Nanobody substitutions against a phage tail assembly protein

The target is a phage tail assembly protein from Rhodobacterales, or possibly one domain of it. The site combines a largely helical surface with the target's N-terminal loop.

Target sequence: MNDLPDFITEGEDGSLIVTLARGIDVDGAKRTSLTLREPAVSDMMAAEKAAKGHSAMSEVILLANLADVAPTIIQNARMRDYGRLQAALGFMNG

Starting nanobody: QVQLQESGGGLVQPGGSLRLSCAASGFTVGYSIMYWVRQAPEKGLEWVSTITSTAGGTYYKDSVKGRFTVSRDNAKNTLYLQMNSLKPEDAAQYYCARFSWSLFRLEYRGQGTQVTVSS

Modelled complex:
Amino acid sequence: MNDLPDFITEGEDGSLIVTLARGIDVDGAKRTSLTLREPAVSDMMAAEKAAKGHSAMSEVILLANLADVAPTIIQNARMRDYGRLQAALGFMNG
Amino acid sequence: QVQLQESGGGLVQPGGSLRLSCAASGFTVGYSIMYWVRQAPEKGLEWVSTITSTAGGTYYKDSVKGRFTVSRDNAKNTLYLQMNSLKPEDAAQYYCARFSWSLFRLEYRGQGTQVTVSS
Repeated sequence: MNDLPDFITEGEDGSLIVTLARGIDVDGAKRTSLTLREPAVSDMMAAEKAAKGHSAMSEVILLANLADVAPTIIQNARMRDYGRLQAALGFMNG
Repeated sequence: QVQLQESGGGLVQPGGSLRLSCAASGFTVGYSIMYWVRQAPEKGLEWVSTITSTAGGTYYKDSVKGRFTVSRDNAKNTLYLQMNSLKPEDAAQYYCARFSWSLFRLEYRGQGTQVTVSS
């Protein structure tokens, strides 16, 4: 599918760069974007296991793993930014 | 089984309005990330709008911002796209899709609904 949202840019190697509206603090630095790497099946399985079947937590954990941040970073994102990350899931396979 | 049924398309003059519906079964729309896409002749699938969980929000392609509104009715398990100020460039076959966790991709299960804008 073509025509990505204006807050999503294709990165290298199948990743998506998501521009954040408010940004998040990661290790003391304000991030205005997150890069979601292309997922592997193991990423989905790990997120489901860690979430113990809670679908909302599975989503948070998957996004955190793909962005290489702690899950609490995603949990503390402002709702507009979380929605951008959710929307990005639909574009990760092209 | 997951099913999606788009309806509400039709012929409208420029500046007119249509409301598209996407009736869903086999999953809960309110817990899903839902997408509207369209396909015009000579183009591939084009993203139009996304609605996430209640907490996540709504998102629009730049060319439709302010004219289109995506929404859902969880009691009817139905997704909507209100299209106002329609332009000839909006003419297309419109489809809804959900993000499938098991397939890790968008699922297109309906036949779509045609929007035609003629001057």

Numbering runs sequentially along each chain, without an antibody scheme. The nanobody's binding loops, CDR1 to CDR3, gather around the target helix spanning Met79 to Phe91, while its framework meets the N-terminal loop. All structures and effects on binding described here come from computation rather than experiment. Each mutant is built on and compared with the template, the best nanobody so far.

1. This mutant has tyrosine in place of Gly57 in CDR2 and leucine in place of Trp101 in CDR3. The glycine has no lasting contact, while the tryptophan lies against target Glu59, Leu62 and Leu89. The pair is predicted to be advantageous and enters the template. Tyr57 reaches target Met79 and Arg80, and Leu101 touches Ser58 and Glu59, although binder Tyr59 loses its hydrogen bond to the Arg80 backbone. The surface covered by the new ring may explain the gain, but either substitution could contribute.

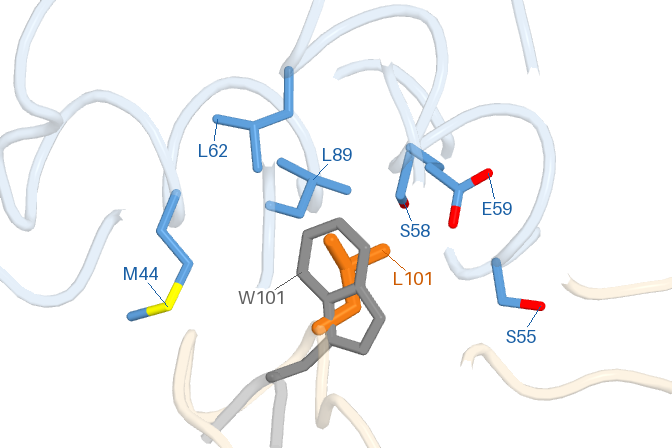
Leucine (orange) in place of Trp101 (gray), with target residues including Ser58, Glu59, Leu62 and Leu89 in blue. Dashes in these pictures mark polar contacts in a single prediction; the text counts only contacts that most of the models share.

2. CDR3 receives leucine in place of Phe99 and methionine in place of Ser102. The phenylalanine rests on target Leu89 and Gly90, and the serine grazes Met44. The combination is predicted to be severely damaging, so the template stands. No reliable binding arrangement emerges. Losing a flat ring against the helix is one possible cause.

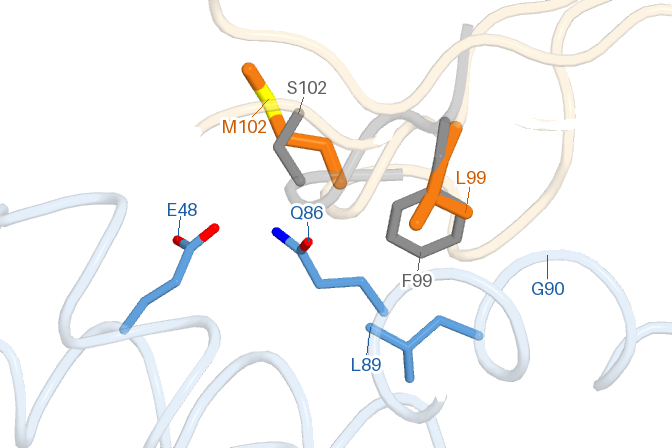
Leucine in place of Phe99 and methionine in place of Ser102, with target Glu48, Gln86, Leu89 and Gly90.

3. Next come isoleucine in place of Thr52 and tyrosine in place of Thr54, both in CDR2. Thr52 touches target Gly83 and Gln86, whereas Thr54 has no regular partner. Predicted to be advantageous, this mutant becomes the template. Ile52 keeps those contacts and adds target Ala87, while Tyr54 makes no persistent contact. The extra packing may help, but its effect cannot be separated from the tyrosine's.

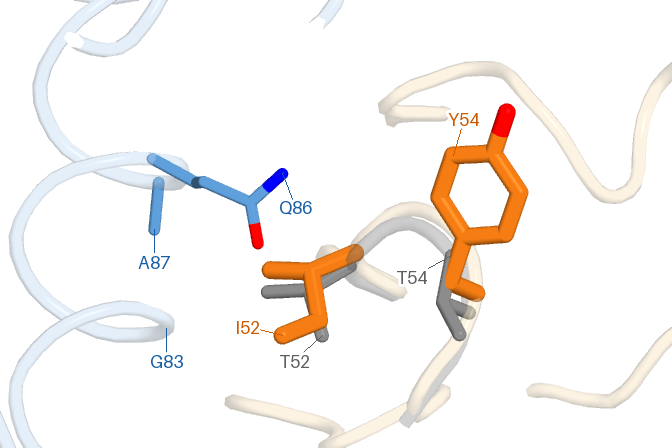
Isoleucine in place of Thr52 and tyrosine in place of Thr54, with target Gly83, Gln86 and Ala87.

4. CDR2 takes glycine in place of both Ser53 and Tyr59. The serine hydrogen-bonds to target Gln86; the tyrosine covers Phe7, Gly83, Arg84 and Ala87 and hydrogen-bonds to the Arg84 backbone. These substitutions are predicted to be highly damaging and are dropped. The complex cannot be modelled with confidence. Removing both side chains probably sacrifices their interactions and loosens the loop.

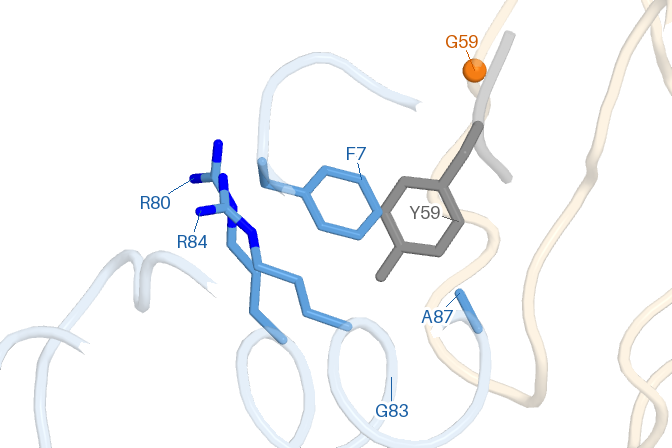
Glycine in place of Tyr59, with target Phe7, Arg80, Gly83, Arg84 and Ala87.

5. Aspartate in place of Tyr31 in CDR1 accompanies threonine in place of Ile52. The tyrosine has no stable contact, and the isoleucine meets target Gly83, Gln86 and Ala87. The result is predicted to be advantageous, and both are carried forward. Asp31 also lacks a steady partner, while the restored Thr52 gives up Ala87. The contacts do not explain the gain, though isoleucine is evidently dispensable.

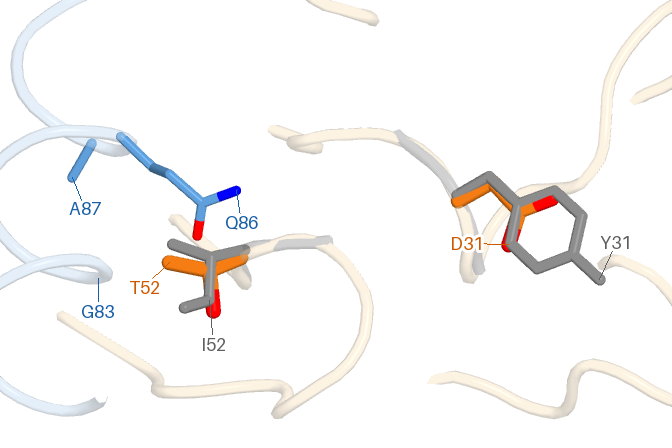
Threonine in place of Ile52 and aspartate in place of Tyr31, with target Gly83, Gln86 and Ala87.

6. This mutant carries phenylalanine in place of Tyr35 in CDR1 and leucine in place of both Ser102 and Phe104 in CDR3. Tyr35 lies on target Gly90 and Phe91 and hydrogen-bonds to the Ala87 and Gly90 backbone. Ser102 brushes target Met44, and Phe104 spans target Pro39, Met44, Leu62, Leu89, Met92 and Asn93. The set is predicted to be advantageous and joins the template. Phe35 keeps the packing without the hydrogen bonds, Leu102 reaches target Glu48, and Leu104 retains target Pro39, Met44 and Leu62. The leucines may fit this surface better together, though no substitution is tested alone.

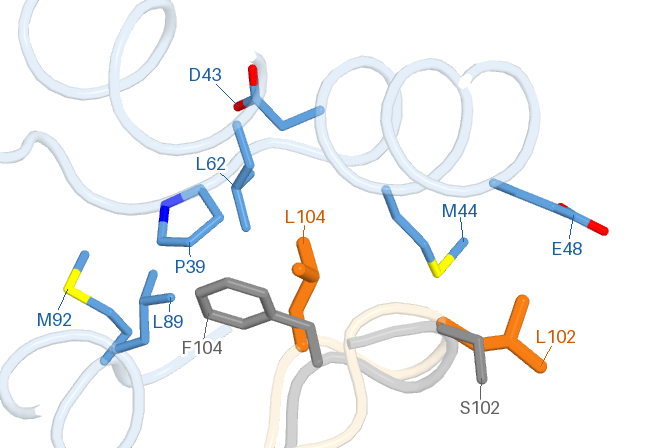
Leucine in place of both Phe104 and Ser102, with target residues including Pro39, Met44, Glu48 and Leu62.

7. Tryptophan in place of Ala55 in CDR2 is paired with asparagine in place of Leu101. The alanine just reaches target Met79, and the leucine rests against Glu59. The effect is predicted to be strongly damaging, leaving the template unchanged. Trp55 sits against Met79, but Asn101 only skims target Met44, and Leu102 leaves target Glu48. A short polar side chain may unsettle CDR3, or the tryptophan may be too bulky.

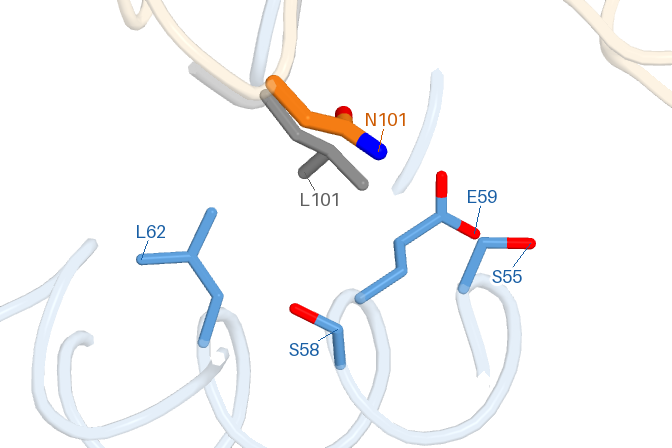
Asparagine in place of Leu101, with target Ser55, Ser58, Glu59 and Leu62.

8. The substitutions are serine in place of Tyr54, leucine in place of Tyr59 and valine in place of Phe99. Tyr54 now grazes target Ser55, Tyr59 bridges target Phe7 and the helix around Arg84, and Phe99 contacts target Leu89. Together they are predicted to be very damaging, and none is kept. No dependable complex results, plausibly because too much aromatic surface disappears at once.

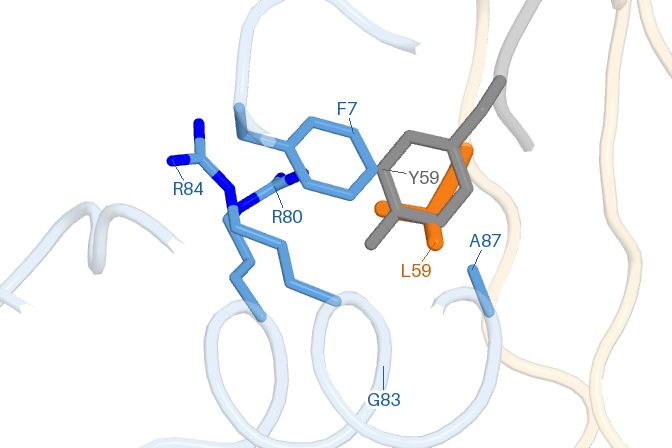
Leucine in place of Tyr59, with target Phe7, Arg80, Gly83, Arg84 and Ala87.

9. Here histidine in place of Ile33 in CDR1 joins phenylalanine in place of Ala55. The isoleucine leans on target Gln86, and the alanine lightly touches Met79. This mutant is predicted to be severely damaging and is set aside. His33 keeps Gln86 and hydrogen-bonds to target Glu59, while Phe55 meets Met79. However, binder Thr50, Leu102 and Leu104 lose target Ala87, Glu48 and Leu62, respectively. The local gains seem to cost the wider fit.

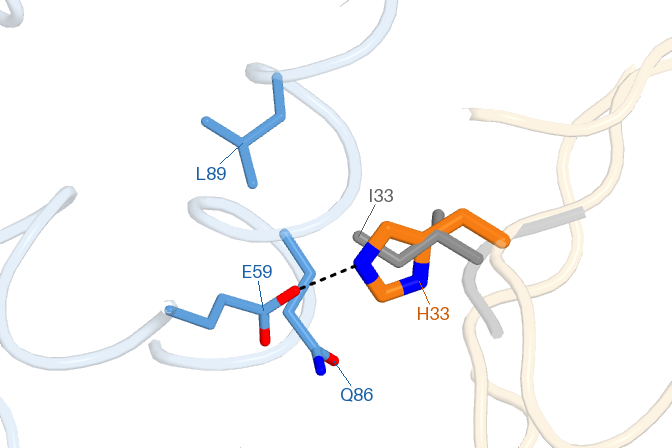
Histidine in place of Ile33, with target Glu59, Gln86 and Leu89.

10. Lysine in place of Ala55 comes with threonine in place of Leu104. The alanine borders target Met79, while the leucine nestles against Pro39, Met44 and Leu62. The pair is predicted to be highly damaging, and the template stays. Lys55 contacts Met79, but Thr104 holds only Met44. Binder Tyr59 and Leu102 also lose packing against target Arg84 and Glu48. Threonine is probably too small and polar for this hydrophobic patch, although the lysine may share responsibility.

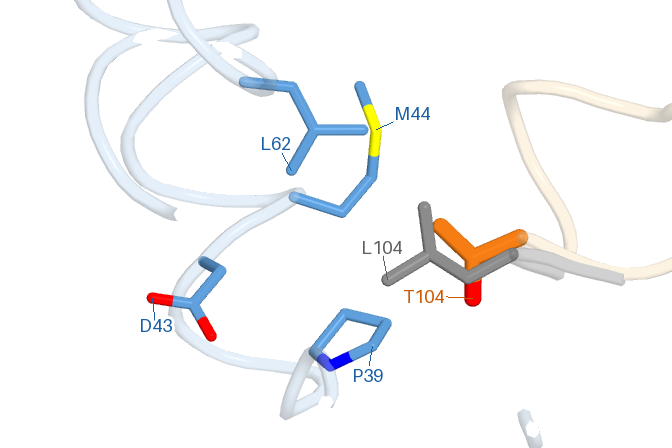
Threonine in place of Leu104, with target Pro39, Asp43, Met44 and Leu62.

11. This mutant puts glycine in place of Tyr54, which skims target Ser55, and phenylalanine in place of Leu104, which contacts target Pro39, Met44 and Leu62. It is predicted to be damaging and is not retained. Gly54 has no lasting partner. Phe104 adds target Leu89, Met92 and Asn93, with a backbone hydrogen bond to the last, but binder Thr50 and Leu102 lose their packing. Those losses, or a more flexible CDR2, may outweigh the ring's broader reach.

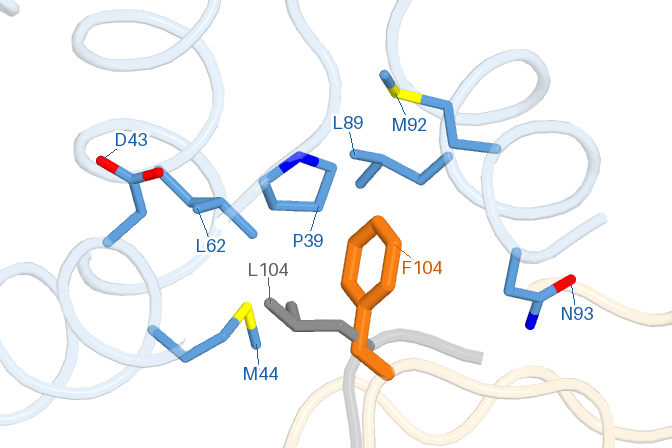
Phenylalanine in place of Leu104, with target residues including Pro39, Met44, Leu62, Leu89, Met92 and Asn93.

12. CDR3 gets isoleucine in place of Phe99 and valine in place of Leu104. The phenylalanine touches target Leu89, and the leucine covers the Met44 patch. Predicted to be strongly damaging, the pair is discarded. Ile99 meets target Leu89 and Gly90, while Val104 keeps target Pro39 and Leu62 but loses Met44. Binder Trp47, Thr50 and Thr52 also shed contacts. Smaller side chains that branch near the backbone may shift how the nanobody sits.

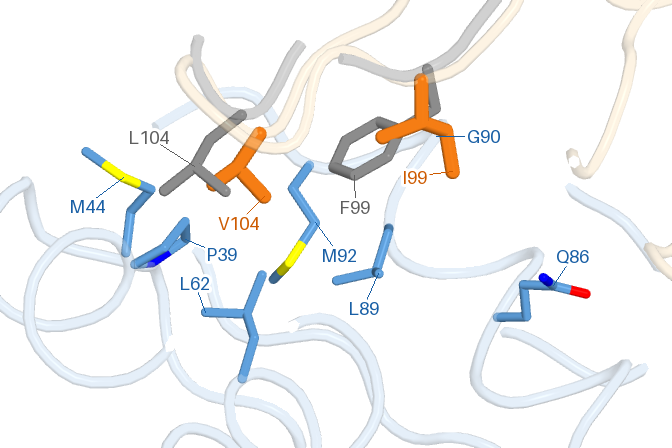
Valine in place of Leu104 and isoleucine in place of Phe99, with target residues including Pro39, Met44, Leu62, Leu89 and Gly90.

13. Leucine in place of Tyr59 is combined with isoleucine in place of Leu101. The tyrosine covers target Phe7, Gly83, Arg84 and Ala87, and Leu101 touches target Glu59. The outcome is predicted to be damaging, so neither is adopted. Leu59 loses Ala87 and the hydrogen bond to the Arg84 backbone, Ile101 moves to target Ser58 and Leu62, and framework Trp47 loses target Asn2, Asp3 and Leu4 while gaining Phe7. Leucine appears to do only part of the tyrosine's job, though Ile101 may also contribute.

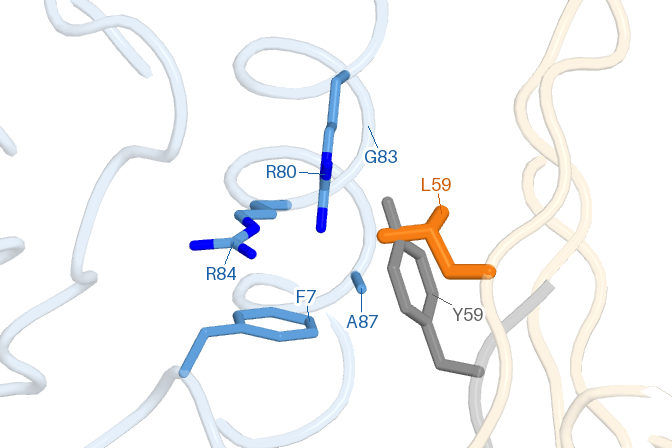
Leucine in place of Tyr59, shown with target Phe7, Arg80, Gly83, Arg84 and Ala87.

14. The mutant has tyrosine in place of Thr50 in CDR2 and methionine in place of Phe99. The old residues touch target Ala87 and Leu89, respectively. This is predicted to be very damaging, and the template holds. Modelling finds no convincing placement. Tyrosine may crowd the helix, and flexible methionine may replace a rigid ring poorly.

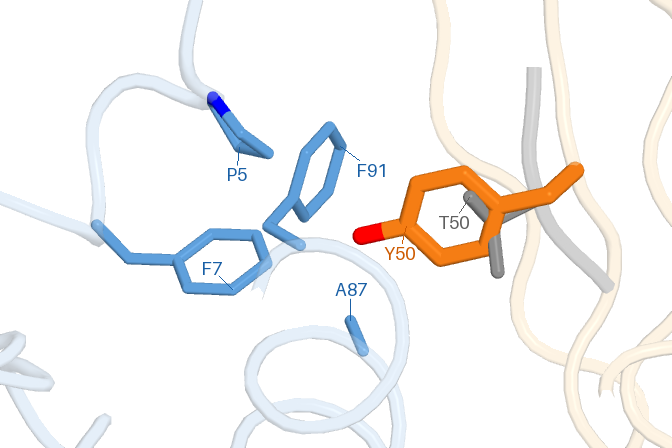
Tyrosine in place of Thr50, with target Pro5, Phe7, Ala87 and Phe91.

15. Arginine in place of Ile33, histidine in place of Ser53 and leucine in place of Tyr57 arrive together. The isoleucine and serine both engage target Gln86, while the tyrosine covers Met79 and Arg80. The set is predicted to be severely damaging and goes no further. The binding geometry is uncertain, but larger side chains could crowd Gln86 while the ring's packing is lost.

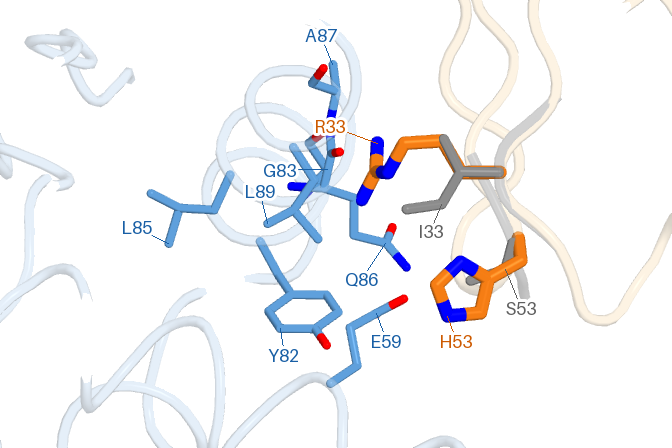
Arginine in place of Ile33 and histidine in place of Ser53, overlaid on the template's pose, with target residues including Glu59, Tyr82 and Gln86.

16. This mutant combines valine in place of Phe35, serine in place of Thr52 and glutamate in place of Tyr57. The old residues line the target helix, respectively at Gly90 and Phe91, Gly83 and Gln86, and Met79 and Arg80. The combination is predicted to be highly damaging and is left behind. No trustworthy arrangement emerges. Thinner packing along the helix may outweigh any attraction between glutamate and Arg80.

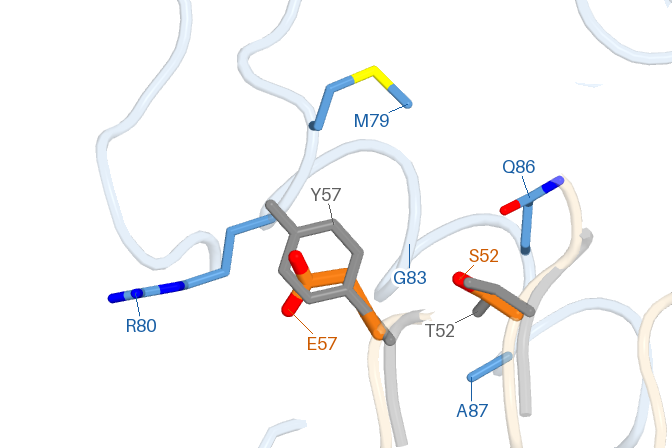
Glutamate in place of Tyr57 and serine in place of Thr52, with target Met79, Arg80, Gly83, Gln86 and Ala87.

17. Tyrosine in place of Ile33 accompanies threonine in place of Tyr54. Ile33 rests on target Gln86, and Tyr54 brushes target Ser55. The pair is predicted to be strongly damaging, so the template is retained. Without a reliable model, contacts cannot explain this, though a ring at position 33 may fit poorly beside Gln86.

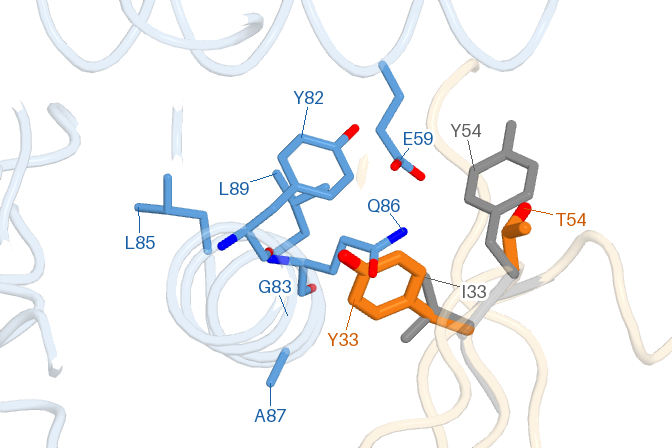
Tyrosine in place of Ile33 and threonine in place of Tyr54, overlaid on the template's pose, with target residues including Glu59, Gln86 and Leu89.

The best design is mutant 6, which has a confidently modelled interface and is predicted to bind far better than the start. It carries the new residues Asp31, Phe35, Tyr54, Tyr57, Leu101, Leu102 and Leu104.

Final nanobody: QVQLQESGGGLVQPGGSLRLSCAASGFTVGDSIMFWVRQAPEKGLEWVSTITSYAGYTYYKDSVKGRFTVSRDNAKNTLYLQMNSLKPEDAAQYYCARFSLLLLRLEYRGQGTQVTVSS

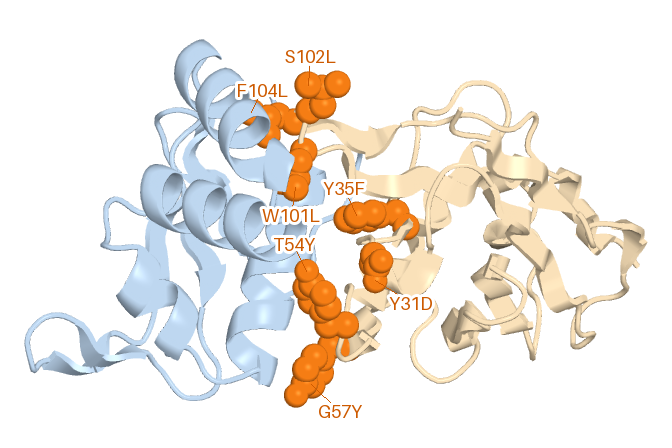
The whole final complex, with the target pale blue, the binder pale orange and side chains that differ from the start as orange spheres.

Because the substitutions come in groups, preferences at single positions remain inferences. The predictions favor aromatic binder residues along the target helix from Met79 to Phe91: Tyr57 at its start, Tyr59 supplying packing and a hydrogen bond in the middle, and Phe35 and Phe99 at the far end. Between them they favor the compact Ile33, Thr50, Thr52 and Ser53 around target Gln86 and Ala87.

In CDR3, the predictions favor leucines at 101, 102 and 104, facing target Glu59, Glu48 and the hydrophobic Met44 patch. The framework, never varied here, holds the target's N-terminal loop through Trp47 and through salt bridges from Lys61 and Lys65 to target Asp3 and Asp6.

The predictions disfavor removing the rings along the helix, introducing large side chains at binder positions 33, 50, 53 or 55, and putting short or polar ones at 101 or 104. They also caution against gaining a local contact at the expense of packing elsewhere in the interface.